Scientist: What is the target?

Colleague: It is a von Willebrand factor A domain-containing protein 5A-like from the oyster Saccostrea, possibly just one domain of it. The site is a mostly helical patch with nonpolar and charged side chains.

Scientist: The target sequence is: SFSEESSSDEFDEELHEECCFETPIIPKPSGLKEEKRDQPMKMLKLIENQKFDGSWELTETISKILGKSQNEIKTSATIQDVNVWTTALAIAFLRKYFINQRDEWEMIEEKALKWLKTRNVEGKDVVQEATTFLST

The starting design, an 87-residue minibinder, is: DEEEADEIIKIFGFIAYKNLDNKPFIYRLMKRYRKFMKEEGGGEEAEKIQRLLENFDKVVELAKKRREEDEKEEKEKEKKKKKKKKR

In silico complex, binder last:
């Protein structure tokens, strides 16, 4: 009927699909190859360094795992609590580099998000900021 | 080399200690890392992880025992306003 076509179909749907499928932005097929896979040791050490309460402290070990200096991490904190920021960075790191092993760190993330809540921090917002920071 | 293999045991001990409620998580991490070490030429490390896997229940029991000891220690600290033993 005419009403189904009046808003979505005419507007863009076919355009949208063509743009998504052939954009030159993804000329590099990121297949299942692990050419730049992160070392499982980084995930293991990150998991080991989680404190009992679910948080991470900023240490030399953590900064090496994250690939950022302690100064970079401290100065990038938009939140005054460095441990909150470091915890968010650890979650973002796991999500970014070990998404294919999510079953192995999902409970680690759960503990950290719970801890962030005890600090009156919604993890959704701070982890999103941390993800952006790790991409730079 | 032997010190690096001992570090692996220590790392998995801490992971077990902190994650006692999720044995499958600990077990899977050990298996994954053993495979990784075999592939990277870390045969000694892989062998130590294999022994941890073969003794998995004992590893978990030791982590439990250590956690109980730490909880007892913490409880004593809270009471340690120096209760009068004479009373």
């Amino acid at each position: 009927s005419f009403s189904e076509e009046s808003s979505s179909d005419e507007f863009d749907e076919e355009l949208h699909e063509e743009c998504c499928f052939e954009t030159p932005i993804i000329p590099k097929p990121s297949g299942l190859k692990e050419e730049k896979r992160d070392q499982p040791m980084k995930m293991l050490k990150l998991i080991e360094n989680q404190k009992f309460d679910g948080s991470w402290e900023l240490t030399e070990t953590i900064s090496k795992i994250l690939g950022k200096s302690q100064n970079e991490i401290k100065t990038s904190a938009t939140i005054q609590d460095v441990n909150v920021w470091t915890t968010a960075l650890a979650i973002a790191f796991l999500r970014k580099y070990f998404i294919n092993q999510r079953d192995e760190w999902e409970m680690i993330e759960e503990k950290a998000l719970k801890w962030l809540k005890t600090r009156n921090v919604e993890g959704k917002d701070v982890v999103q900021e941390a993800t952006t920071f790790l991409s730079t | 080399d032997e010190e690096e293999a001992d570090e692996i045991i220590k790392i998995f001990g801490f992971i077990a200690y902190k994650n006692l409620d999720n044995k499958p998580f600990i077990y899977r991490l050990m298996k994954r890392y053993r495979k990784f070490m075999k592939e990277e030429g870390g045969g000694e490390e892989a062998e130590k992880i294999q022994r941890l896997l073969e003794n998995f229940d004992k590893v978990v029991e030791l982590a439990k025992k250590r956690r109980e000891e730490d909880e007892k220690e913490e409880k004593e600290k809270e009471k340690k306003k120096k209760k009068k033993k004479k009373r």

How do they meet?

Colleague: The binder's first two helices cover the target's P40, M41, L44, I47, M107 and I108, bordered by E48, E104, K111 and the loop residue F52. All structures and binding effects here are computed, and none has been checked by experiment.

Scientist: With that design as the baseline, what does E45L do?

Colleague: Predicted binding is essentially unchanged. The pose shifts, but neither glutamate nor leucine at this position in the binder's third helix keeps steady contact with the target.

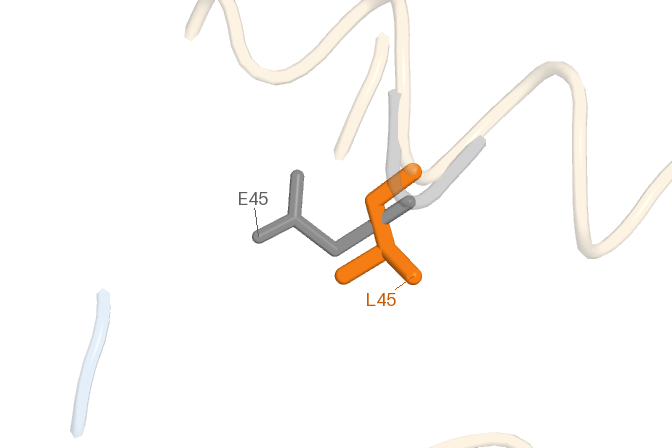
E45L is shown with the old side chain gray and the new orange; target residues, otherwise blue, are too distant to appear. These views use one predicted model apiece and draw its polar contacts as dashes; the description keeps to bonds found in a majority of the models.

Scientist: What about K18E+R32Q?

Colleague: The pair is predicted to impair binding, and no reliable pose emerges. In the baseline, binder K18 hydrogen-bonds to the backbone of target E48 and Q50 and rests against F52, while binder R32 touches target E104. Removing positive charges near acidic residues may be the cost, though neither replacement is isolated.

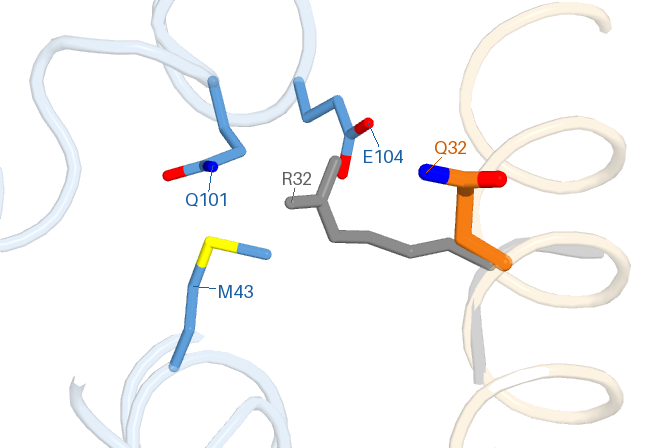
R32Q is overlaid on the baseline pose near target M43, Q101 and E104.

Scientist: And K84A?

Colleague: It makes no real difference to predicted binding. Position 84 lies near the end of the third helix and has no lasting target contact as lysine or alanine, although the pose moves.

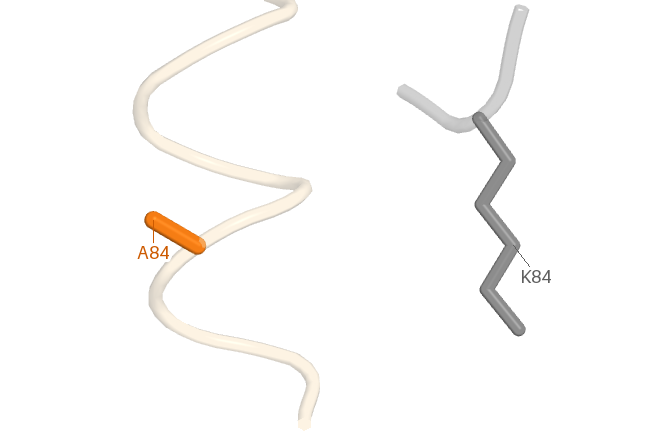
K84A is shown with no target residue close enough to draw.

Scientist: How does F14Y fare?

Colleague: Modelled binding stays about level. Either ring on the first helix leans on target E48, and the added hydroxyl makes no hydrogen bond to the target. The pose shifts and binder E4 gains a salt bridge to target R37, without evident benefit.

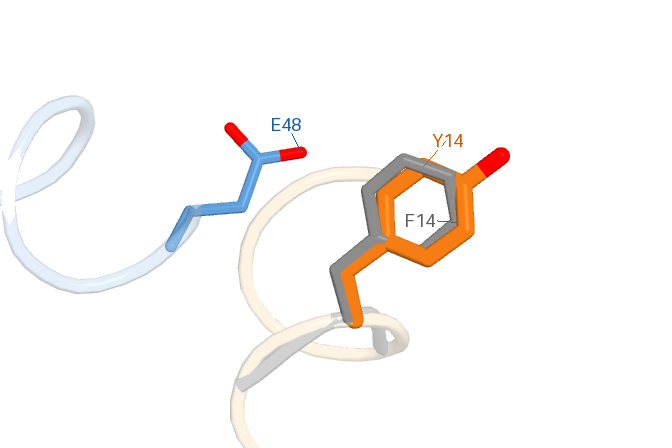
F14Y is shown beside target E48.

Scientist: What happens with I11L+L29P?

Colleague: Together they are predicted to impair binding, and their placement is uncertain. In the baseline, binder I11 lies against target L44 and E48, and binder L29 against L44 and I47. Proline lacks the backbone hydrogen a helix needs, so it may disrupt the second helix, but I11L could also contribute.

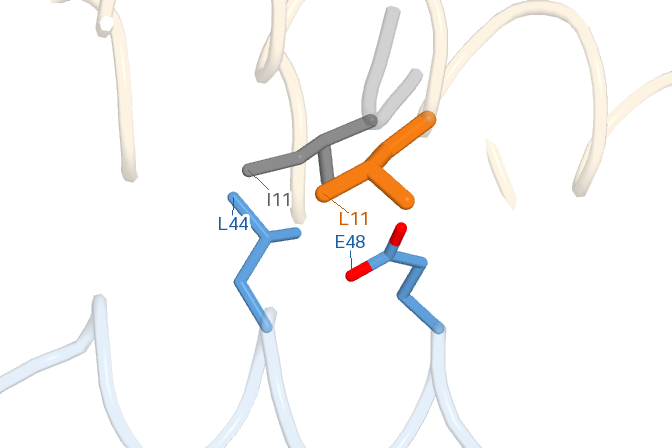
I11L is overlaid on the baseline pose beside target L44 and E48.

Scientist: What does I8L do?

Colleague: Binding is predicted to hold steady. Both side chains touch target M41 from the first helix, suggesting that this nonpolar contact tolerates different branching.

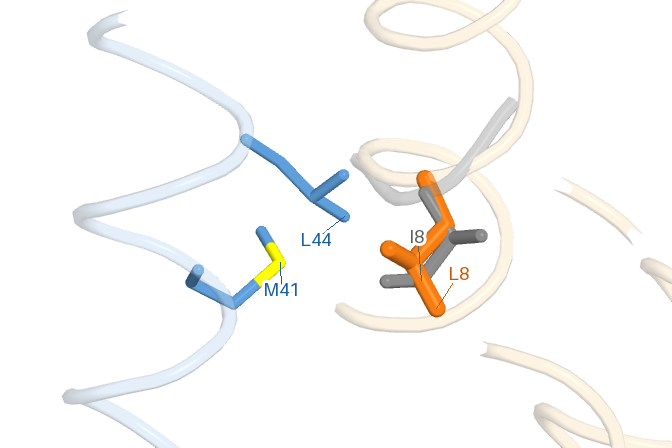
I8L is shown near target M41 and L44.

Scientist: And F25L?

Colleague: The binding prediction hardly moves. On the second helix, phenylalanine meets target I47, M107 and I108, whereas leucine meets E104 and I108 in a shifted pose. An aromatic ring seems optional here, so the baseline is still the starting design.

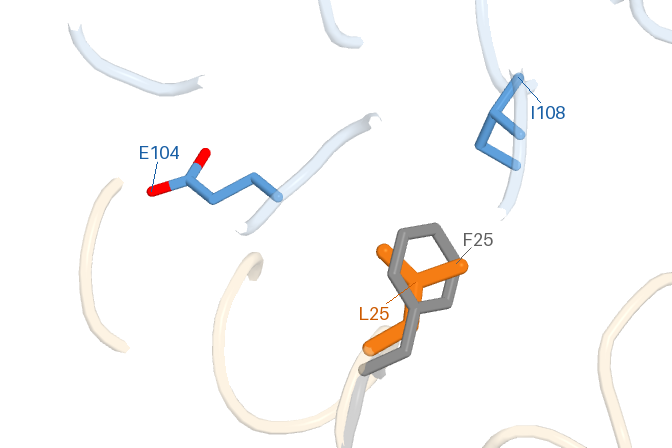
F25L is shown beside target E104 and I108.

Scientist: What comes of L20A+Y33M?

Colleague: This pair is predicted to improve binding greatly, and it becomes the baseline. Binder position 20, in a loop, has no steady target contact either way. On the second helix, M33 keeps tyrosine's contacts with target P40 and L44 and adds M43. As the pose shifts, binder F36 reaches target M43 and F98, and binder M37 reaches M41, while binder I15 loses I47 and L29 loses L44. Flexible methionine may let the helix settle better, but L20A could share the credit.

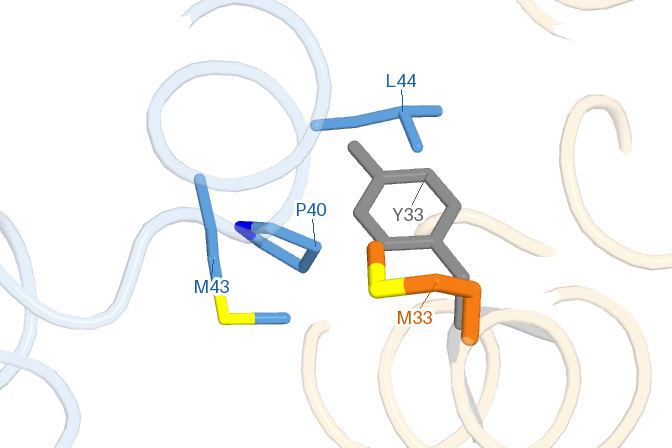
Y33M is shown among target P40, M43 and L44.

Scientist: From there, what about F25Y+F36K?

Colleague: The prediction is that they impair binding. Binder Y25 retains target M107 and I108 and adds a hydrogen bond to the E104 backbone. Binder K36 keeps Q101 and forms a salt bridge with E104, but gives up phenylalanine's contacts with P40, M43 and F98. Binder M33 also loses M43. The lost nonpolar packing may outweigh the gains, though the replacements cannot be judged separately.

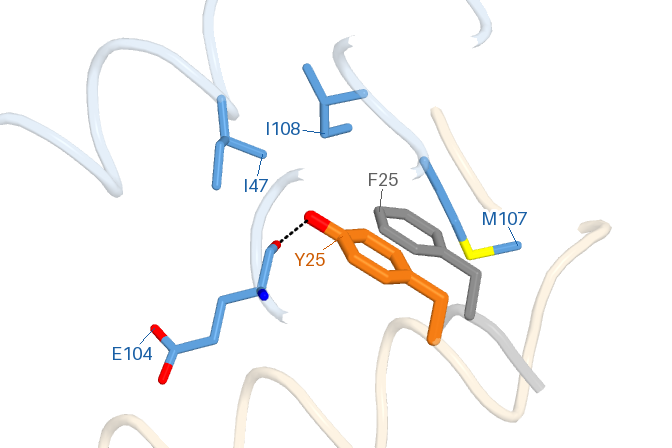
F25Y is shown with target I47, E104, M107 and I108.

Scientist: How does M33V do?

Colleague: Valine is predicted to impair binding. The pose shifts, and of methionine's target partners P40, M43 and L44, only L44 remains. The short, branched side chain probably cannot span that patch.

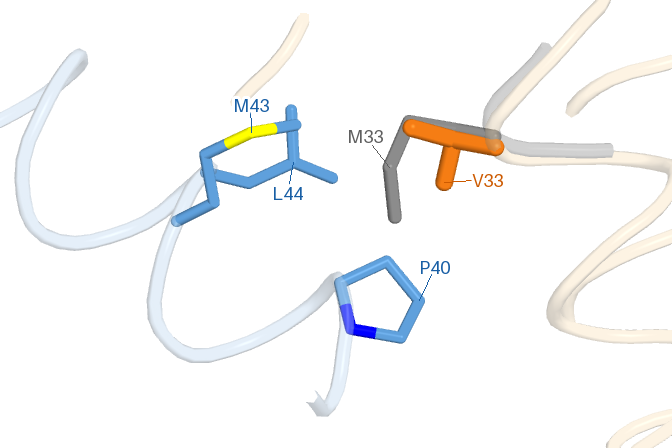
M33V is shown near target P40, M43 and L44.

Scientist: And L29M+M33L?

Colleague: These are predicted to impair binding severely, with no dependable pose. The baseline sets binder L29 against target I47 and E104, and M33 against P40, M43 and L44. Both positions stay nonpolar, so shape probably matters on these neighboring helical turns, though either replacement could be responsible.

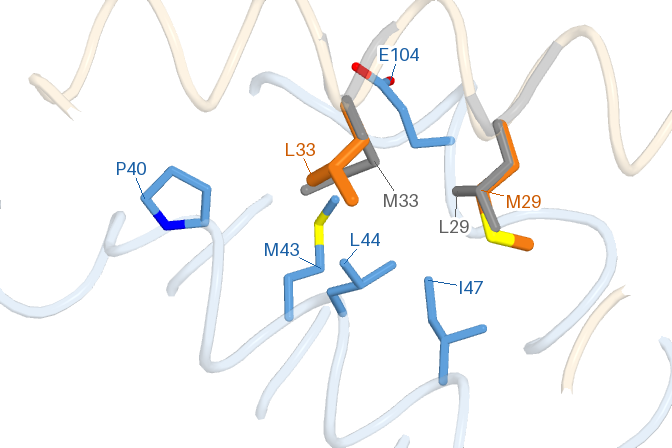
L29M+M33L is overlaid on the baseline pose near target P40, M43, L44, I47 and E104.

Scientist: What does F14N do?

Colleague: It is predicted to improve binding and joins the baseline. Asparagine still touches target E48 but also hydrogen-bonds to it, which neither phenylalanine nor tyrosine does. A short amide plausibly suits that acidic side chain better than a ring. Binder I15 also regains target I47.

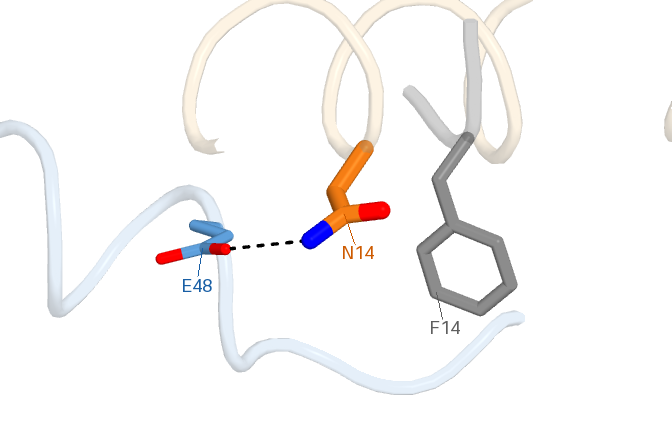
F14N is shown beside target E48.

Scientist: What about I11M+L29M?

Colleague: That combination is predicted to impair binding. Binder M11 adds target M41 to isoleucine's partners L44, K45 and E48. Binder M29 keeps I47 but loses L44 and E104, and the hydrogen bond from binder N19 to target K111 disappears. Those losses may explain the result, though L29M is never tried alone.

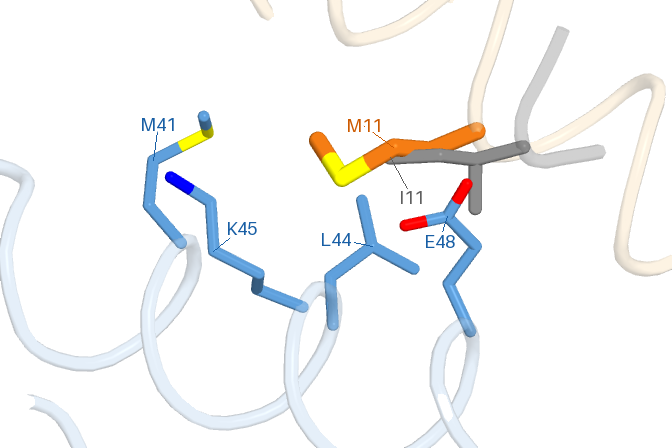
I11M is shown with target M41, L44, K45 and E48.

Scientist: And M33I?

Colleague: Isoleucine here is predicted to impair binding. Like valine, it touches target L44 but misses P40 and M43. That supports the inference that this position needs methionine's unbranched reach as well as its nonpolar character.

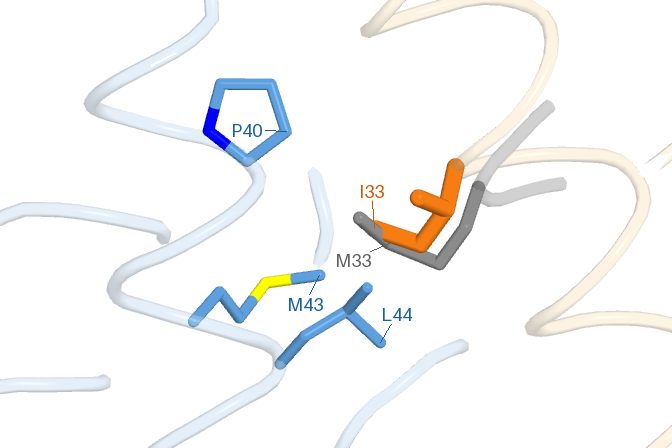
M33I is shown near target P40, M43 and L44.

Scientist: How does D70H fare?

Colleague: It is predicted to improve binding, so it is carried forward. It removes a negative charge from the third helix, but neither side chain holds a steady contact with the target, so the contacts leave the gain unexplained.

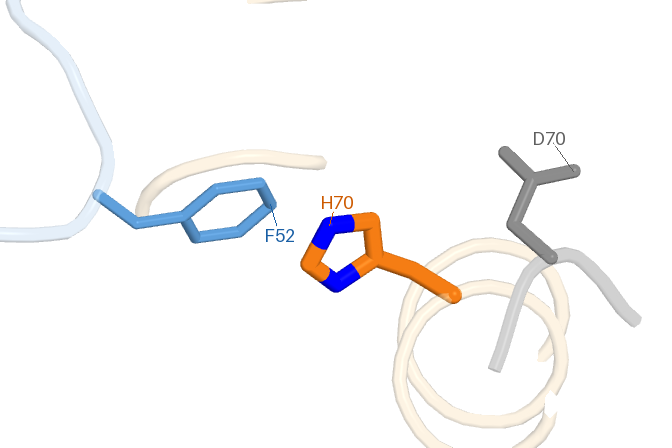
D70H is shown with target F52.

Scientist: What happens with F12K?

Colleague: Lysine is predicted to impair binding sharply. It still touches target L44 from the first helix, as phenylalanine does, but the binder adopts a different pose. A charged group probably fits poorly against this nonpolar part of the site.

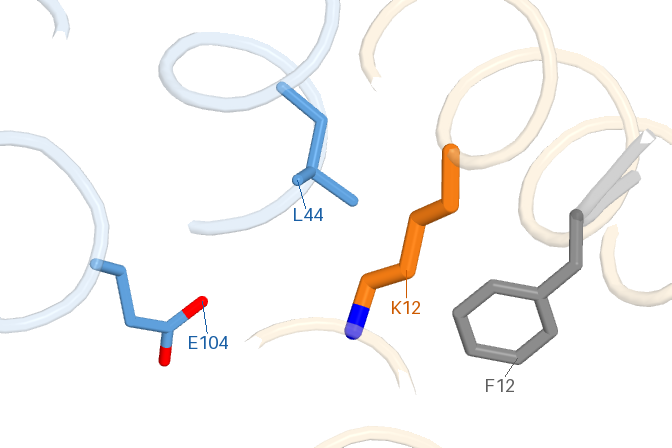
F12K is shown near target L44 and E104.

Scientist: And R32K?

Colleague: Predicted binding is much the same, and the baseline keeps arginine. Both residues form a salt bridge from the second helix to target D103 and rest against E104, so either positive side chain appears to serve.

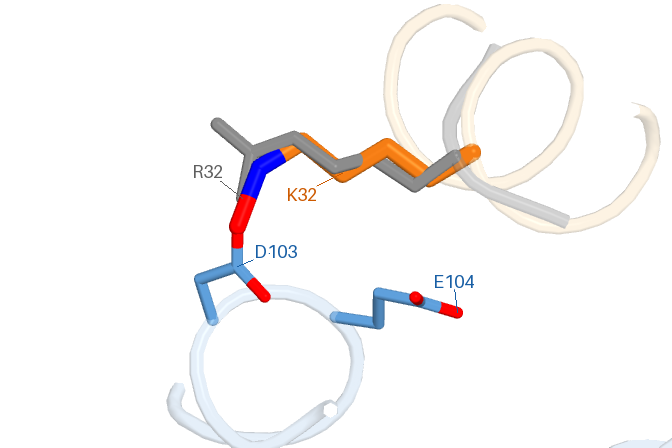
R32K is shown beside target D103 and E104.

Scientist: What about I15M+Y17V?

Colleague: They are predicted to impair binding heavily, leaving no trustworthy pose. In the baseline's first helix, I15 contacts target I47 and E48, and Y17 contacts F52. Valine removes an aromatic partner for F52, and methionine may fit differently against I47, but their effects are not separated.

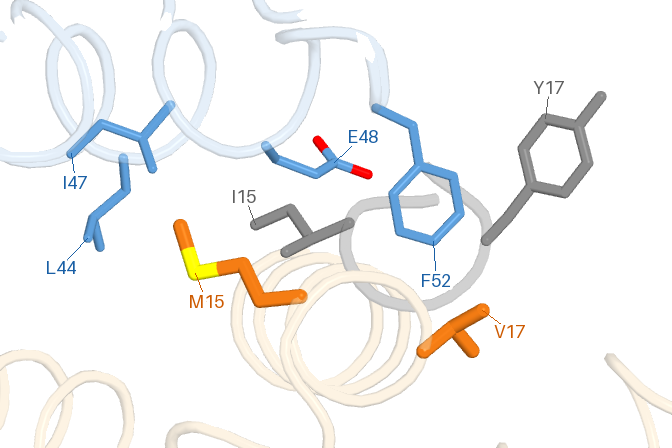
I15M+Y17V is shown with target L44, I47, E48 and F52.

Scientist: Which design is best overall?

Colleague: The one carrying F14N+L20A+Y33M+D70H, which has a confidently modelled interface and is predicted to bind far better than the start. Its sequence is: DEEEADEIIKIFGNIAYKNADNKPFIYRLMKRMRKFMKEEGGGEEAEKIQRLLENFDKVVELAKKRREEHEKEEKEKEKKKKKKKKR

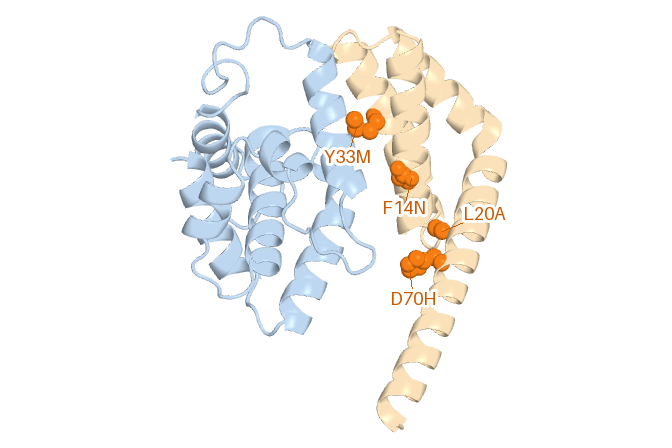
The final complex shows the target pale blue, the binder pale orange, and side chains differing from the start as orange spheres.

Scientist: What does this target want from a binder?

Colleague: The predictions favor a closely fitted nonpolar center. Binder M33 spans target P40, M43 and L44, supported by F12 on L44, by I11, I15 and L29 along L44 and I47, and by F36 on P40 and F98. Binder positions 8 and 25 also accept leucine.

Around that center, the predictions favor asparagine at binder position 14 for target E48 and a positive side chain at 32 for D103. The best design also retains binder K18 for the backbone of E48 and Q50, N19 for K111, and Y17 for F52. Histidine at 70 is favored for reasons that remain unclear.

The predictions argue against valine or isoleucine at binder position 33 and lysine at 12. Proline or methionine at 29, lysine at 36, glutamate at 18 and the I15M+Y17V pair also call for caution, although the evidence against them comes only from paired replacements.